# Mutating a minibinder against a bacterial DNA-binding protein

The target is a bacterial DNA-binding protein, or possibly one domain of it. Its binding site combines a face of β-strands with the surrounding loops. All structures and binding outcomes here come from computation, not from measurement.

Target sequence: MTTQIPVAEELFTWPSDSPQLIGTRFPESGVTTFPQSKSCPKSGSENGERVLLPRRGTLWSWTVQGFLPKSPPYAGKETAKTFKPYGVGYIQLGDEVIVESRLTTAEASELKIGMDMELVIIPFSTDDAGNDIVTYAFAPVKK

Starting binder sequence: DKFRKYVQQHFKALKRLRKKLREKGGSIEVASVGFLFPFLSQLAQKVLELSDEELEKAVEEYVKEEMQ

Computed backbone of the complex, before any changes:
Amino acid sequence: MTTQIPVAEELFTWPSDSPQLIGTRFPESGVTTFPQSKSCPKSGSENGERVLLPRRGTLWSWTVQGFLPKSPPYAGKETAKTFKPYGVGYIQLGDEVIVESRLTTAEASELKIGMDMELVIIPFSTDDAGNDIVTYAFAPVKK
Amino acid sequence: DKFRKYVQQHFKALKRLRKKLREKGGSIEVASVGFLFPFLSQLAQKVLELSDEELEKAVEEYVKEEMQ
């Protein structure tokens, strides 16, 4: 049997018609983390609360991952022959966090600093049991 | 020359990120998942601490390792 499995538990709400990244909000420091964290990296407080991050954000910067990352720790299953370069962006979500994310495009003609980006869930790999593994990415907002 | 292309592209992107983080007064940090972005995550999280020369050298070392 094949199912769609998140690349890691509790990174984003799944399954969902409107997935959201899942972080931790630490009221004492005002810090928000992604992924979720037991303790605040700034204050050390353990009084964090689970929070869903906005689905839209603003592109601050981007690059292209042009070569297969080292495995470990890279979780992808690409080989040198199957690897395709992919965009990597830095997206501000609300006033809370800048997320490093895969982009659905690596084309400079489709990307502009300051543009609106939207969270999508995309295929990432297949596990040994044959399940489809999915991860988060950001796409240009279509008009 | 893919080496030079990606070194300059990563370097330019990380400098732009650093500029934006400084504009926010260093109050917002970059969130990343290391098993999705192994080396870029490390650089992005330290970008405020690195000079241009240190950042470019780190990017060069990263791209060189990837090409091996």

The 68-residue binder lays its first helix along target Trp60 to Phe67. A long loop pairs backbones with target Ile98 and Glu100, then places hydrophobic side chains near target Phe124 and Tyr136. Its second and third helices add smaller patches.

Each design carries two binder mutations and is compared with the baseline, the best design so far, initially the starting binder. Because mutations come in pairs, the explanations are inferences.

## L21I and I28P

Binder Leu21 rests on target Trp60, and Ile28 on target Ile98. This design is predicted to bind much worse, and the model cannot place it reliably. Proline may distort the loop just before it pairs with the target strand, though either mutation could be responsible.

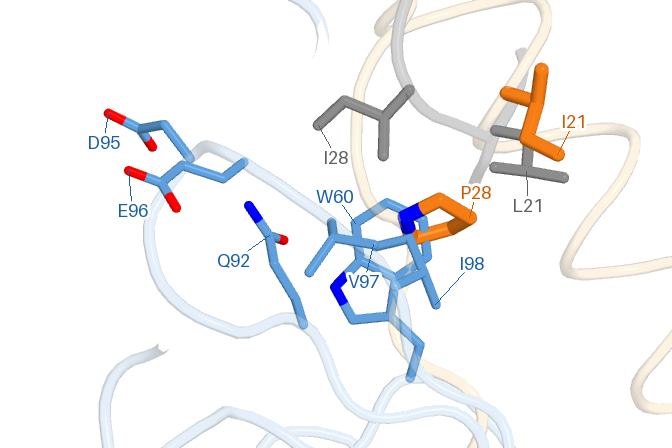
I28P and L21I, overlaid on the baseline pose near target Trp60 and Ile98, with old side chains gray, new ones orange and target residues blue. Here and below, any dashes link polar atoms that lie close in one sampled model; some don't hold up in repeat predictions, and the text doesn't count them.

## G34D and E66K

Binder Gly34 grazes target Pro73, while Glu66 hydrogen-bonds to target Gln65 and lies against Phe67. Computed binding goes down. Asp34 adds no contact, and Lys66 keeps Phe67 but loses the hydrogen bond. Neighboring binder Val33 also loses packing, so aspartate may disturb a turn that suits glycine.

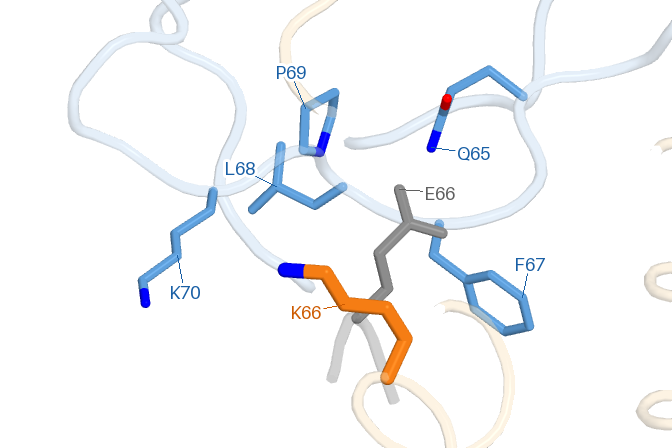
E66K beside target Gln65 and Phe67.

## I28A and A44V

Ile28 covers target Ile98, and Ala44, in the second helix, meets target Tyr90. The pair is predicted to diminish binding sharply. Both new residues only skim the target. Alanine is probably too short to cover Ile98, and the bulkier valine may shift its helix.

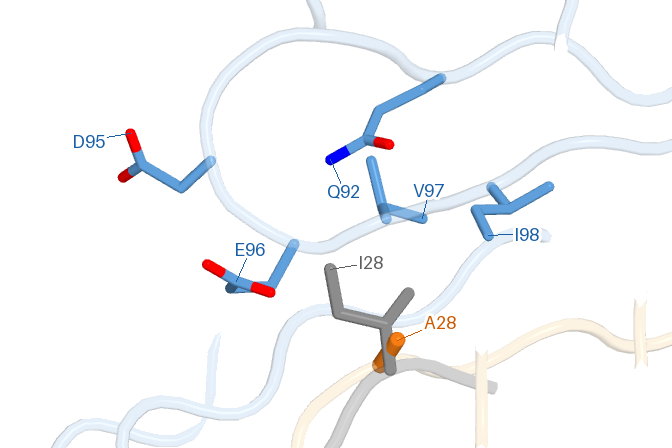
I28A near target Glu96 and Ile98.

## S32A and E66Q

Ser32 hydrogen-bonds to target Glu100, as Glu66 does to target Gln65. By the model, this design is far less likely to bind. Gln66 finds the backbone of target Lys70 instead, but Ala32 has no hydroxyl to offer Glu100. Leaving that carboxylate without its partner is a plausible cost.

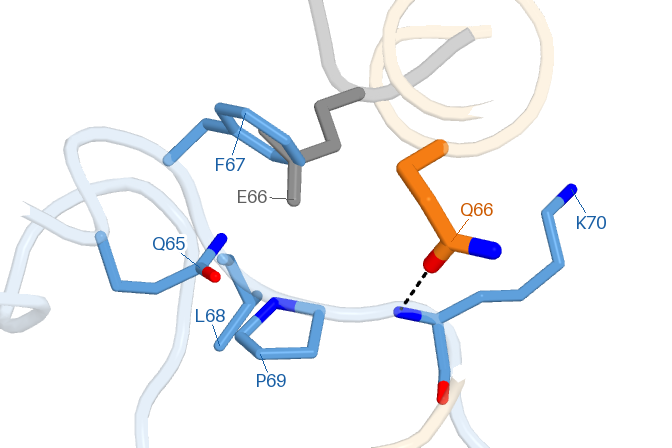
E66Q among target Gln65, Phe67 and Lys70.

## S27K and A31G

Ser27 has no lasting target contact. Ala31 touches target Phe34 and Val99 while its backbone pairs with Ile98 and Glu100. The mutations are predicted to boost binding, and this design becomes the baseline.

Lys27 only brushes target Lys42. Gly31 keeps the backbone pairing, which now extends to a bond between binder Glu29 and target Ile98, and binder Leu17 also reaches Ile98. Removing the methyl group may let the loop settle closer to the strand.

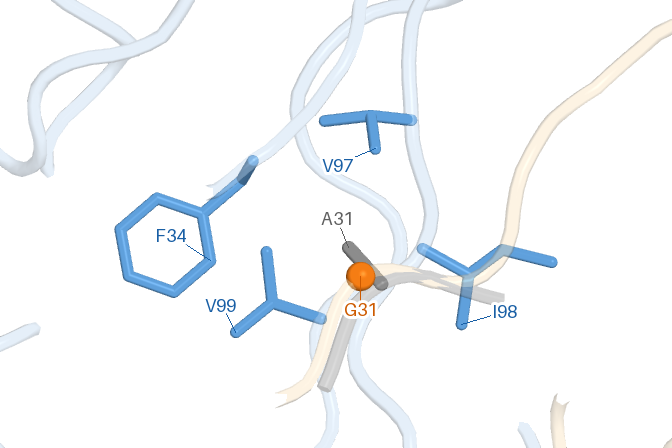
A31G beside target Phe34, Ile98 and Val99.

## L14M and L17A

Leu14 lies at the edge of target Tyr90, while Leu17 sits against both Tyr90 and Ile98. Computed binding drops steeply. Met14 gains contact with Tyr90, but Ala17 gives up both partners, and binder His10 loses its hydrogen bond to target Thr63. Methionine apparently cannot replace the leucine's hydrophobic support.

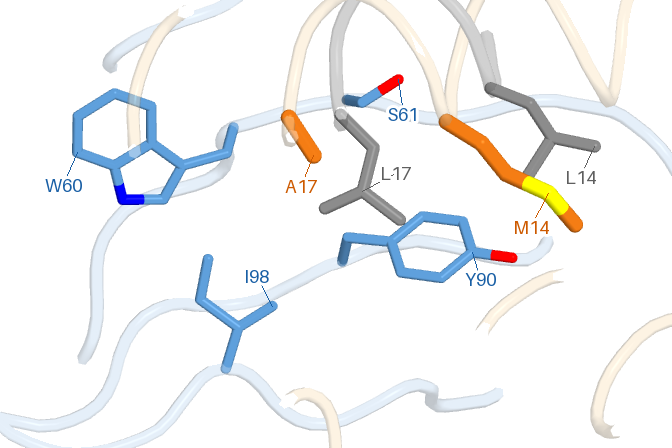
L17A and L14M near target Tyr90 and Ile98.

## R16K and L40F

Arg16 hydrogen-bonds to target Ser61 and the Trp62 backbone, and leans on Ile113. Leu40 contacts target Val88. The design is predicted to bind worse. Phe40 trades Val88 for Thr63, and Lys16 forms neither hydrogen bond. Positive charge alone seems a poor substitute for arginine's long, branched hydrogen-bond donor.

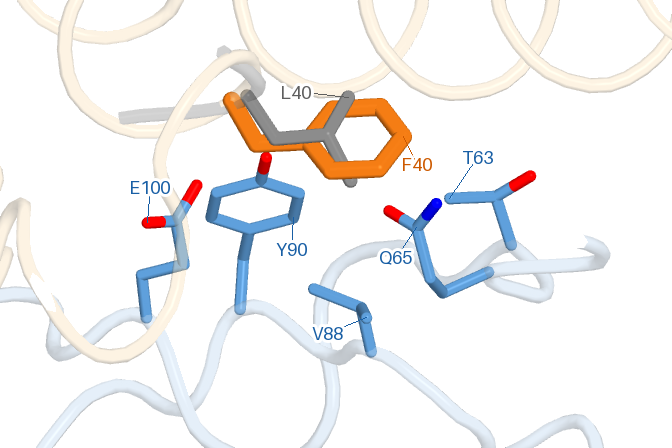
L40F near target Thr63 and Val88.

## L21A and V33R

Leu21 now only grazes target Ile98, whereas Val33 nestles among target Leu11, Phe34, Pro35 and Tyr136. This pair is predicted to diminish binding greatly. Ala21 has no stable contact, and Arg33 loses both aromatic partners. A long, charged side chain probably fits this hydrophobic hollow poorly.

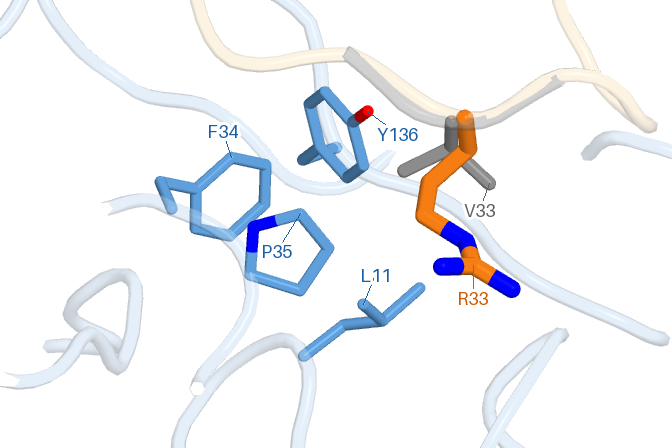
V33R among target Leu11, Phe34, Pro35 and Tyr136.

## R16V and I28V

Arg16 bonds to target Ser61 and Trp62, and Ile28 lies against target Val97 and Ile98. The model rates the design less likely to bind. Val28 keeps both partners, and binder Lys24 gains a salt bridge to target Asp95. Val16 touches Ser61 but has no side-chain donor, making it the likelier cause.

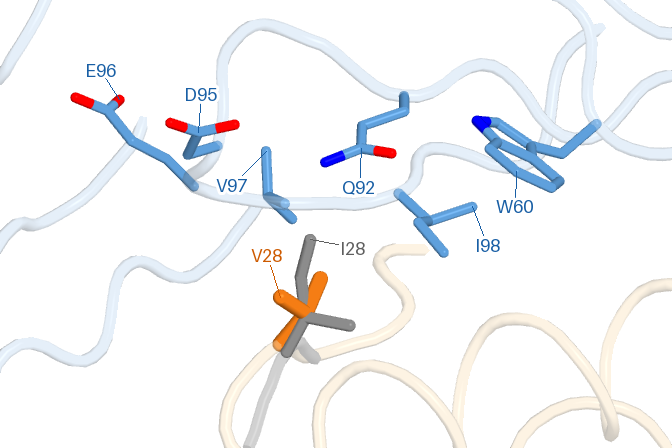
I28V beside target Val97 and Ile98.

## L21Y and F37R

Leu21 sits at the margin of target Ile98, while Phe37 spreads across target Val88, Glu100, Ser101 and Arg102. Computed binding falls a long way. Tyr21 makes little contact. Arg37 gains a salt bridge to target Glu100 and a hydrogen bond to Gln65, but loses Ser101 and Arg102, and binder Ser32 and Val33 lose contacts too. The new polar bonds may not repay the loss of a flat ring that seats the loop.

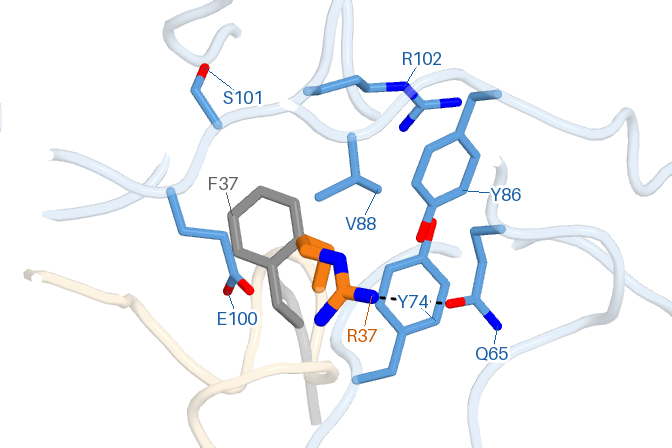
F37R among target Gln65, Val88, Glu100 and Arg102.

## L21A and L36H

Leu21 skims target Ile98, and Leu36 fits against target Phe124 and Tyr136. The design is predicted to bind less well. Ala21 just reaches target Trp60. His36 keeps both aromatic partners and adds hydrogen bonds to target Thr135 and Tyr86, yet binder Ser32 and Val33 lose their contacts with target Phe34. Burying a polar ring may be costly, and shortening Leu21 may contribute.

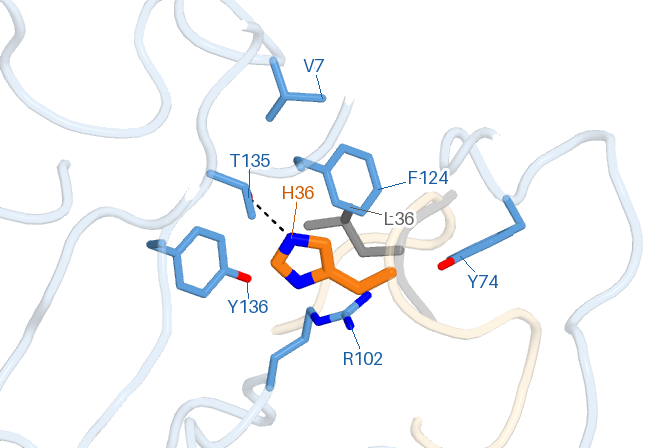
L36H beside target Phe124, Thr135 and Tyr136.

## Q9H and G31E

Gln9 touches target Val64, and the Gly31 backbone pairs with target Ile98 and Glu100. By the model, this design is much less likely to bind, and no dependable arrangement emerges. Where even alanine meets target Phe34 and Val99, glutamate probably lacks room, although a role for His9 cannot be excluded.

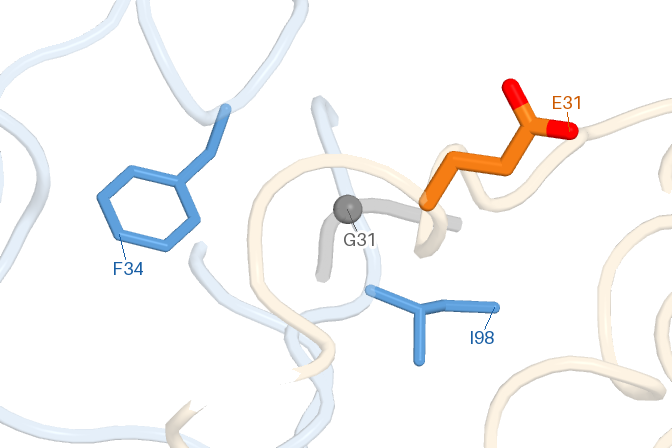
G31E, overlaid on the baseline pose near target Phe34 and Ile98.

## R16I and L36F

Arg16 supplies hydrogen bonds to target Ser61 and Trp62, while Leu36 contacts target Phe124 and Tyr136. Computed binding goes down sharply, and the binder's position is too uncertain to assign contacts. Isoleucine cannot make arginine's bonds, and phenylalanine may crowd the aromatic pocket.

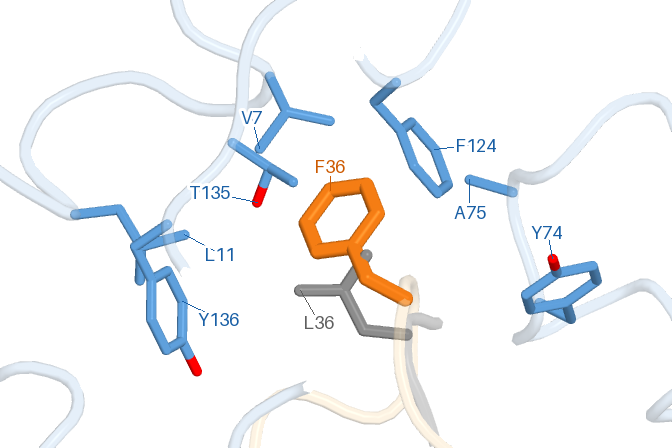
L36F near target Phe124 and Tyr136.

## R16A and E66F

Arg16 links to target Ser61, Trp62 and Ile113, and Glu66 to target Gln65 and Phe67. Together the mutations are predicted to diminish binding. Phe66 lies along target Phe67, Pro69 and Lys70, but Ala16 hardly reaches Ser61. The added packing apparently does not offset the hydrogen bonds lost at both positions.

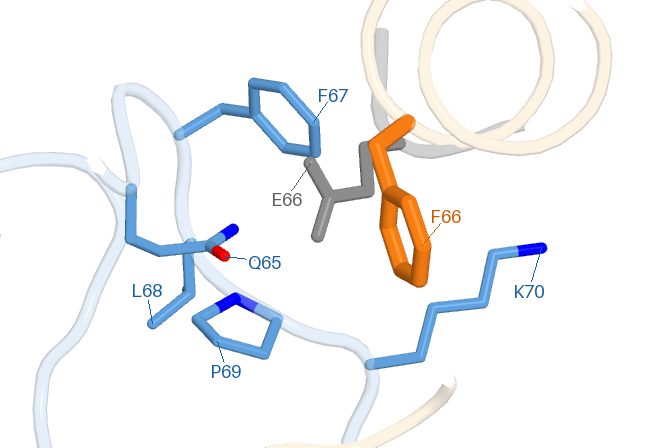
E66F beside target Phe67, Pro69 and Lys70.

## E29Q and V33P

Glu29 touches target Pro41 and pairs backbones with Ile98. Val33 occupies the hollow beside target Phe34. Computed binding is essentially unchanged, and the baseline stays. Gln29 keeps the backbone bond and shifts to target Val31, while Pro33 retains Pro35 and Tyr136. Being compact and nonpolar, proline may suit this spot better than arginine does.

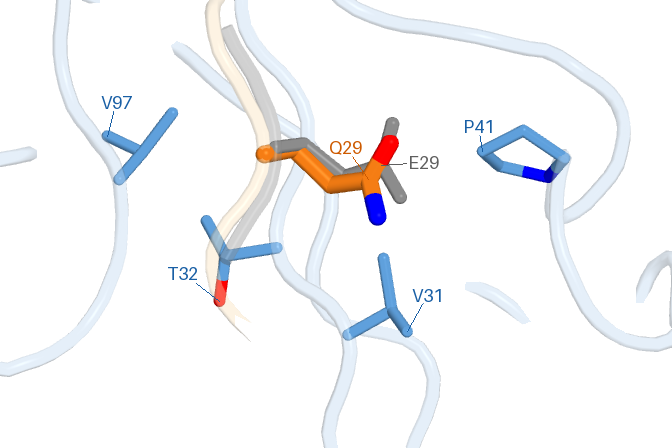
E29Q near target Val31 and Pro41.

## F35L and L36I

Phe35 contacts target Val7 and Ala75, with a backbone bond to the latter. Leu36 meets target Phe124 and Tyr136. This design is predicted to bind worse. Leu35 loses Val7 and Ile36 loses Tyr136, suggesting that size and branching matter here as well as hydrophobicity.

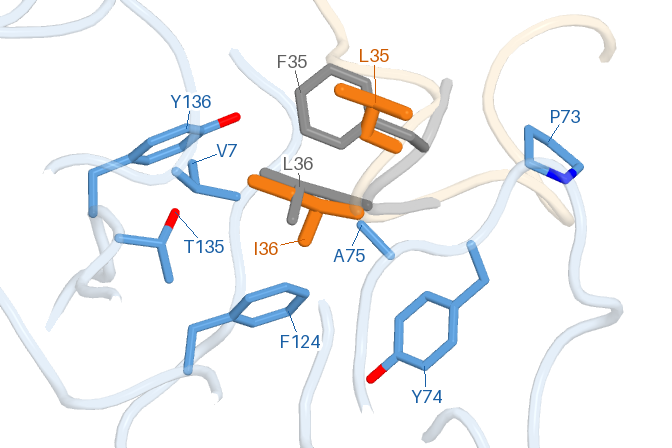
F35L and L36I near target Val7, Ala75, Phe124 and Tyr136.

## Y6E and K20R

Tyr6 lies over target Val64, Gly66 and Phe67, and Lys20 against target Trp60. Computed binding goes up, so both mutations join the baseline.

Glu6 hydrogen-bonds to the target Gly66 backbone and still touches Phe67, while Arg20 keeps Trp60. Binder Gln9 gains a bond to the target Val64 backbone, and binder Lys24 a salt bridge to target Asp95. The helix may be better anchored at both ends, though neither mutation can be credited alone.

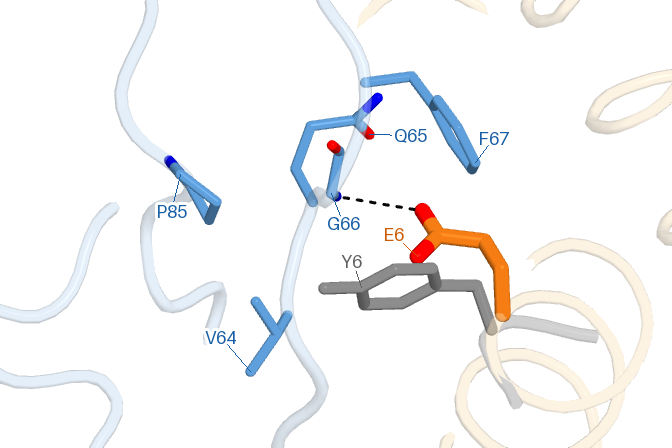
Y6E beside target Val64, Gly66 and Phe67.

## F35E and E66Y

Phe35 covers target Val7 and Ala75, while Glu66 now only brushes target Leu68 to Lys70. The design is predicted to bind far worse. Tyr66 reaches target Phe67 and Lys70, but binder Glu6 loses its hold on that loop. Glu35 keeps only its backbone bond, probably because a carboxylate suits the nonpolar patch badly.

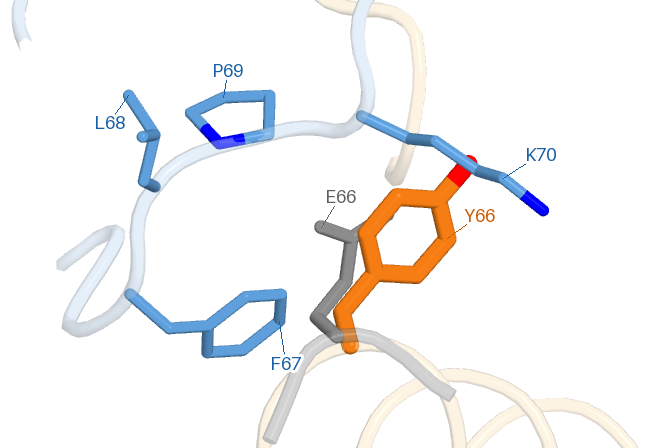
E66Y beside target Phe67 and Lys70.

## Q9K and L40T

Gln9 touches target Thr63 and bonds to the Val64 backbone. Leu40 lightly contacts target Gln65 and Glu100. The model makes binding much less likely. Thr40 hydrogen-bonds to Glu100, but Lys9 keeps only a backbone bond to Thr63, and the salt bridge to target Asp95 disappears. The first helix may lose anchoring, and threonine may support the binder's own fold less well.

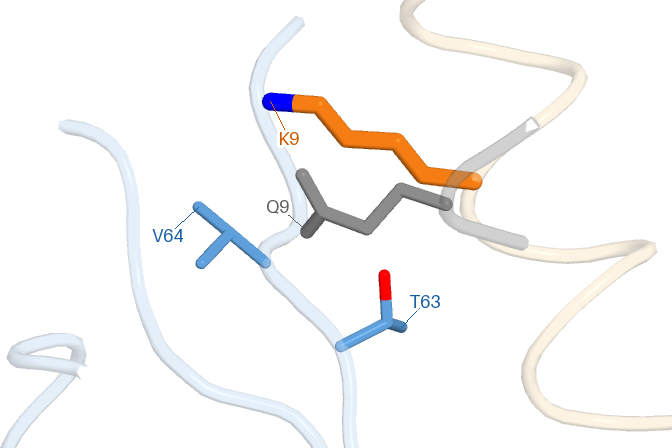
Q9K beside target Thr63 and Val64.

## The final design

The best design carries Y6E, K20R, S27K and A31G, and is predicted to bind better than the start, with a confidently modelled interface.

Final binder sequence: DKFRKEVQQHFKALKRLRKRLREKGGKIEVGSVGFLFPFLSQLAQKVLELSDEELEKAVEEYVKEEMQ

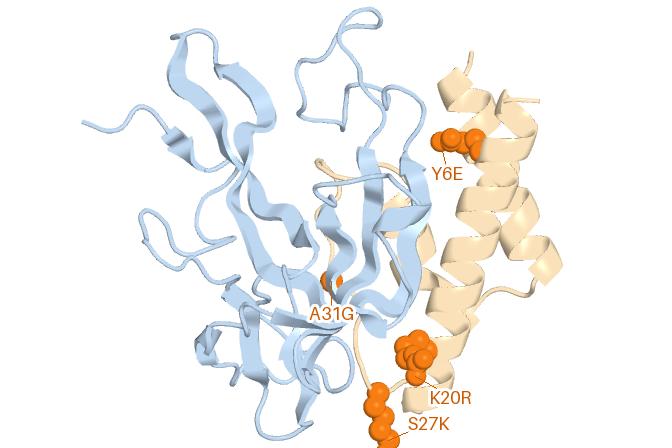
The final complex, with the target pale blue, the binder pale orange and side chains that differ from the start as orange spheres.

## What the target wants

The predictions favor a loop that pairs closely with target Ile98 and Glu100, using a branched hydrophobic residue at binder position 28, glycine at 31 and serine at 32. They then favor nonpolar side chains of particular shapes: compact at 33, phenylalanine at 35 beside target Val7, leucine at 36 against target Phe124 and Tyr136, and phenylalanine at 37 over target Val88 and Arg102.

On the first helix, they favor hydrogen bonds from Glu6, Gln9, His10 and Arg16 to the target's Ser61 to Gly66 stretch. Every design replacing Arg16 is predicted to bind worse. Binder Leu17 covers target Tyr90 and Ile98, Arg20 rests on target Trp60, and Lys24 pairs with target Asp95.

The predictions argue against charged residues at binder positions 31, 33, 35 and 37, proline at 28, and alanine at 17, 28 or 32. No design replacing Leu21, Leu40 or Glu66 improves either. These preferences all rest on paired mutations, but they repeatedly suggest that a new contact seldom pays when established ones are lost.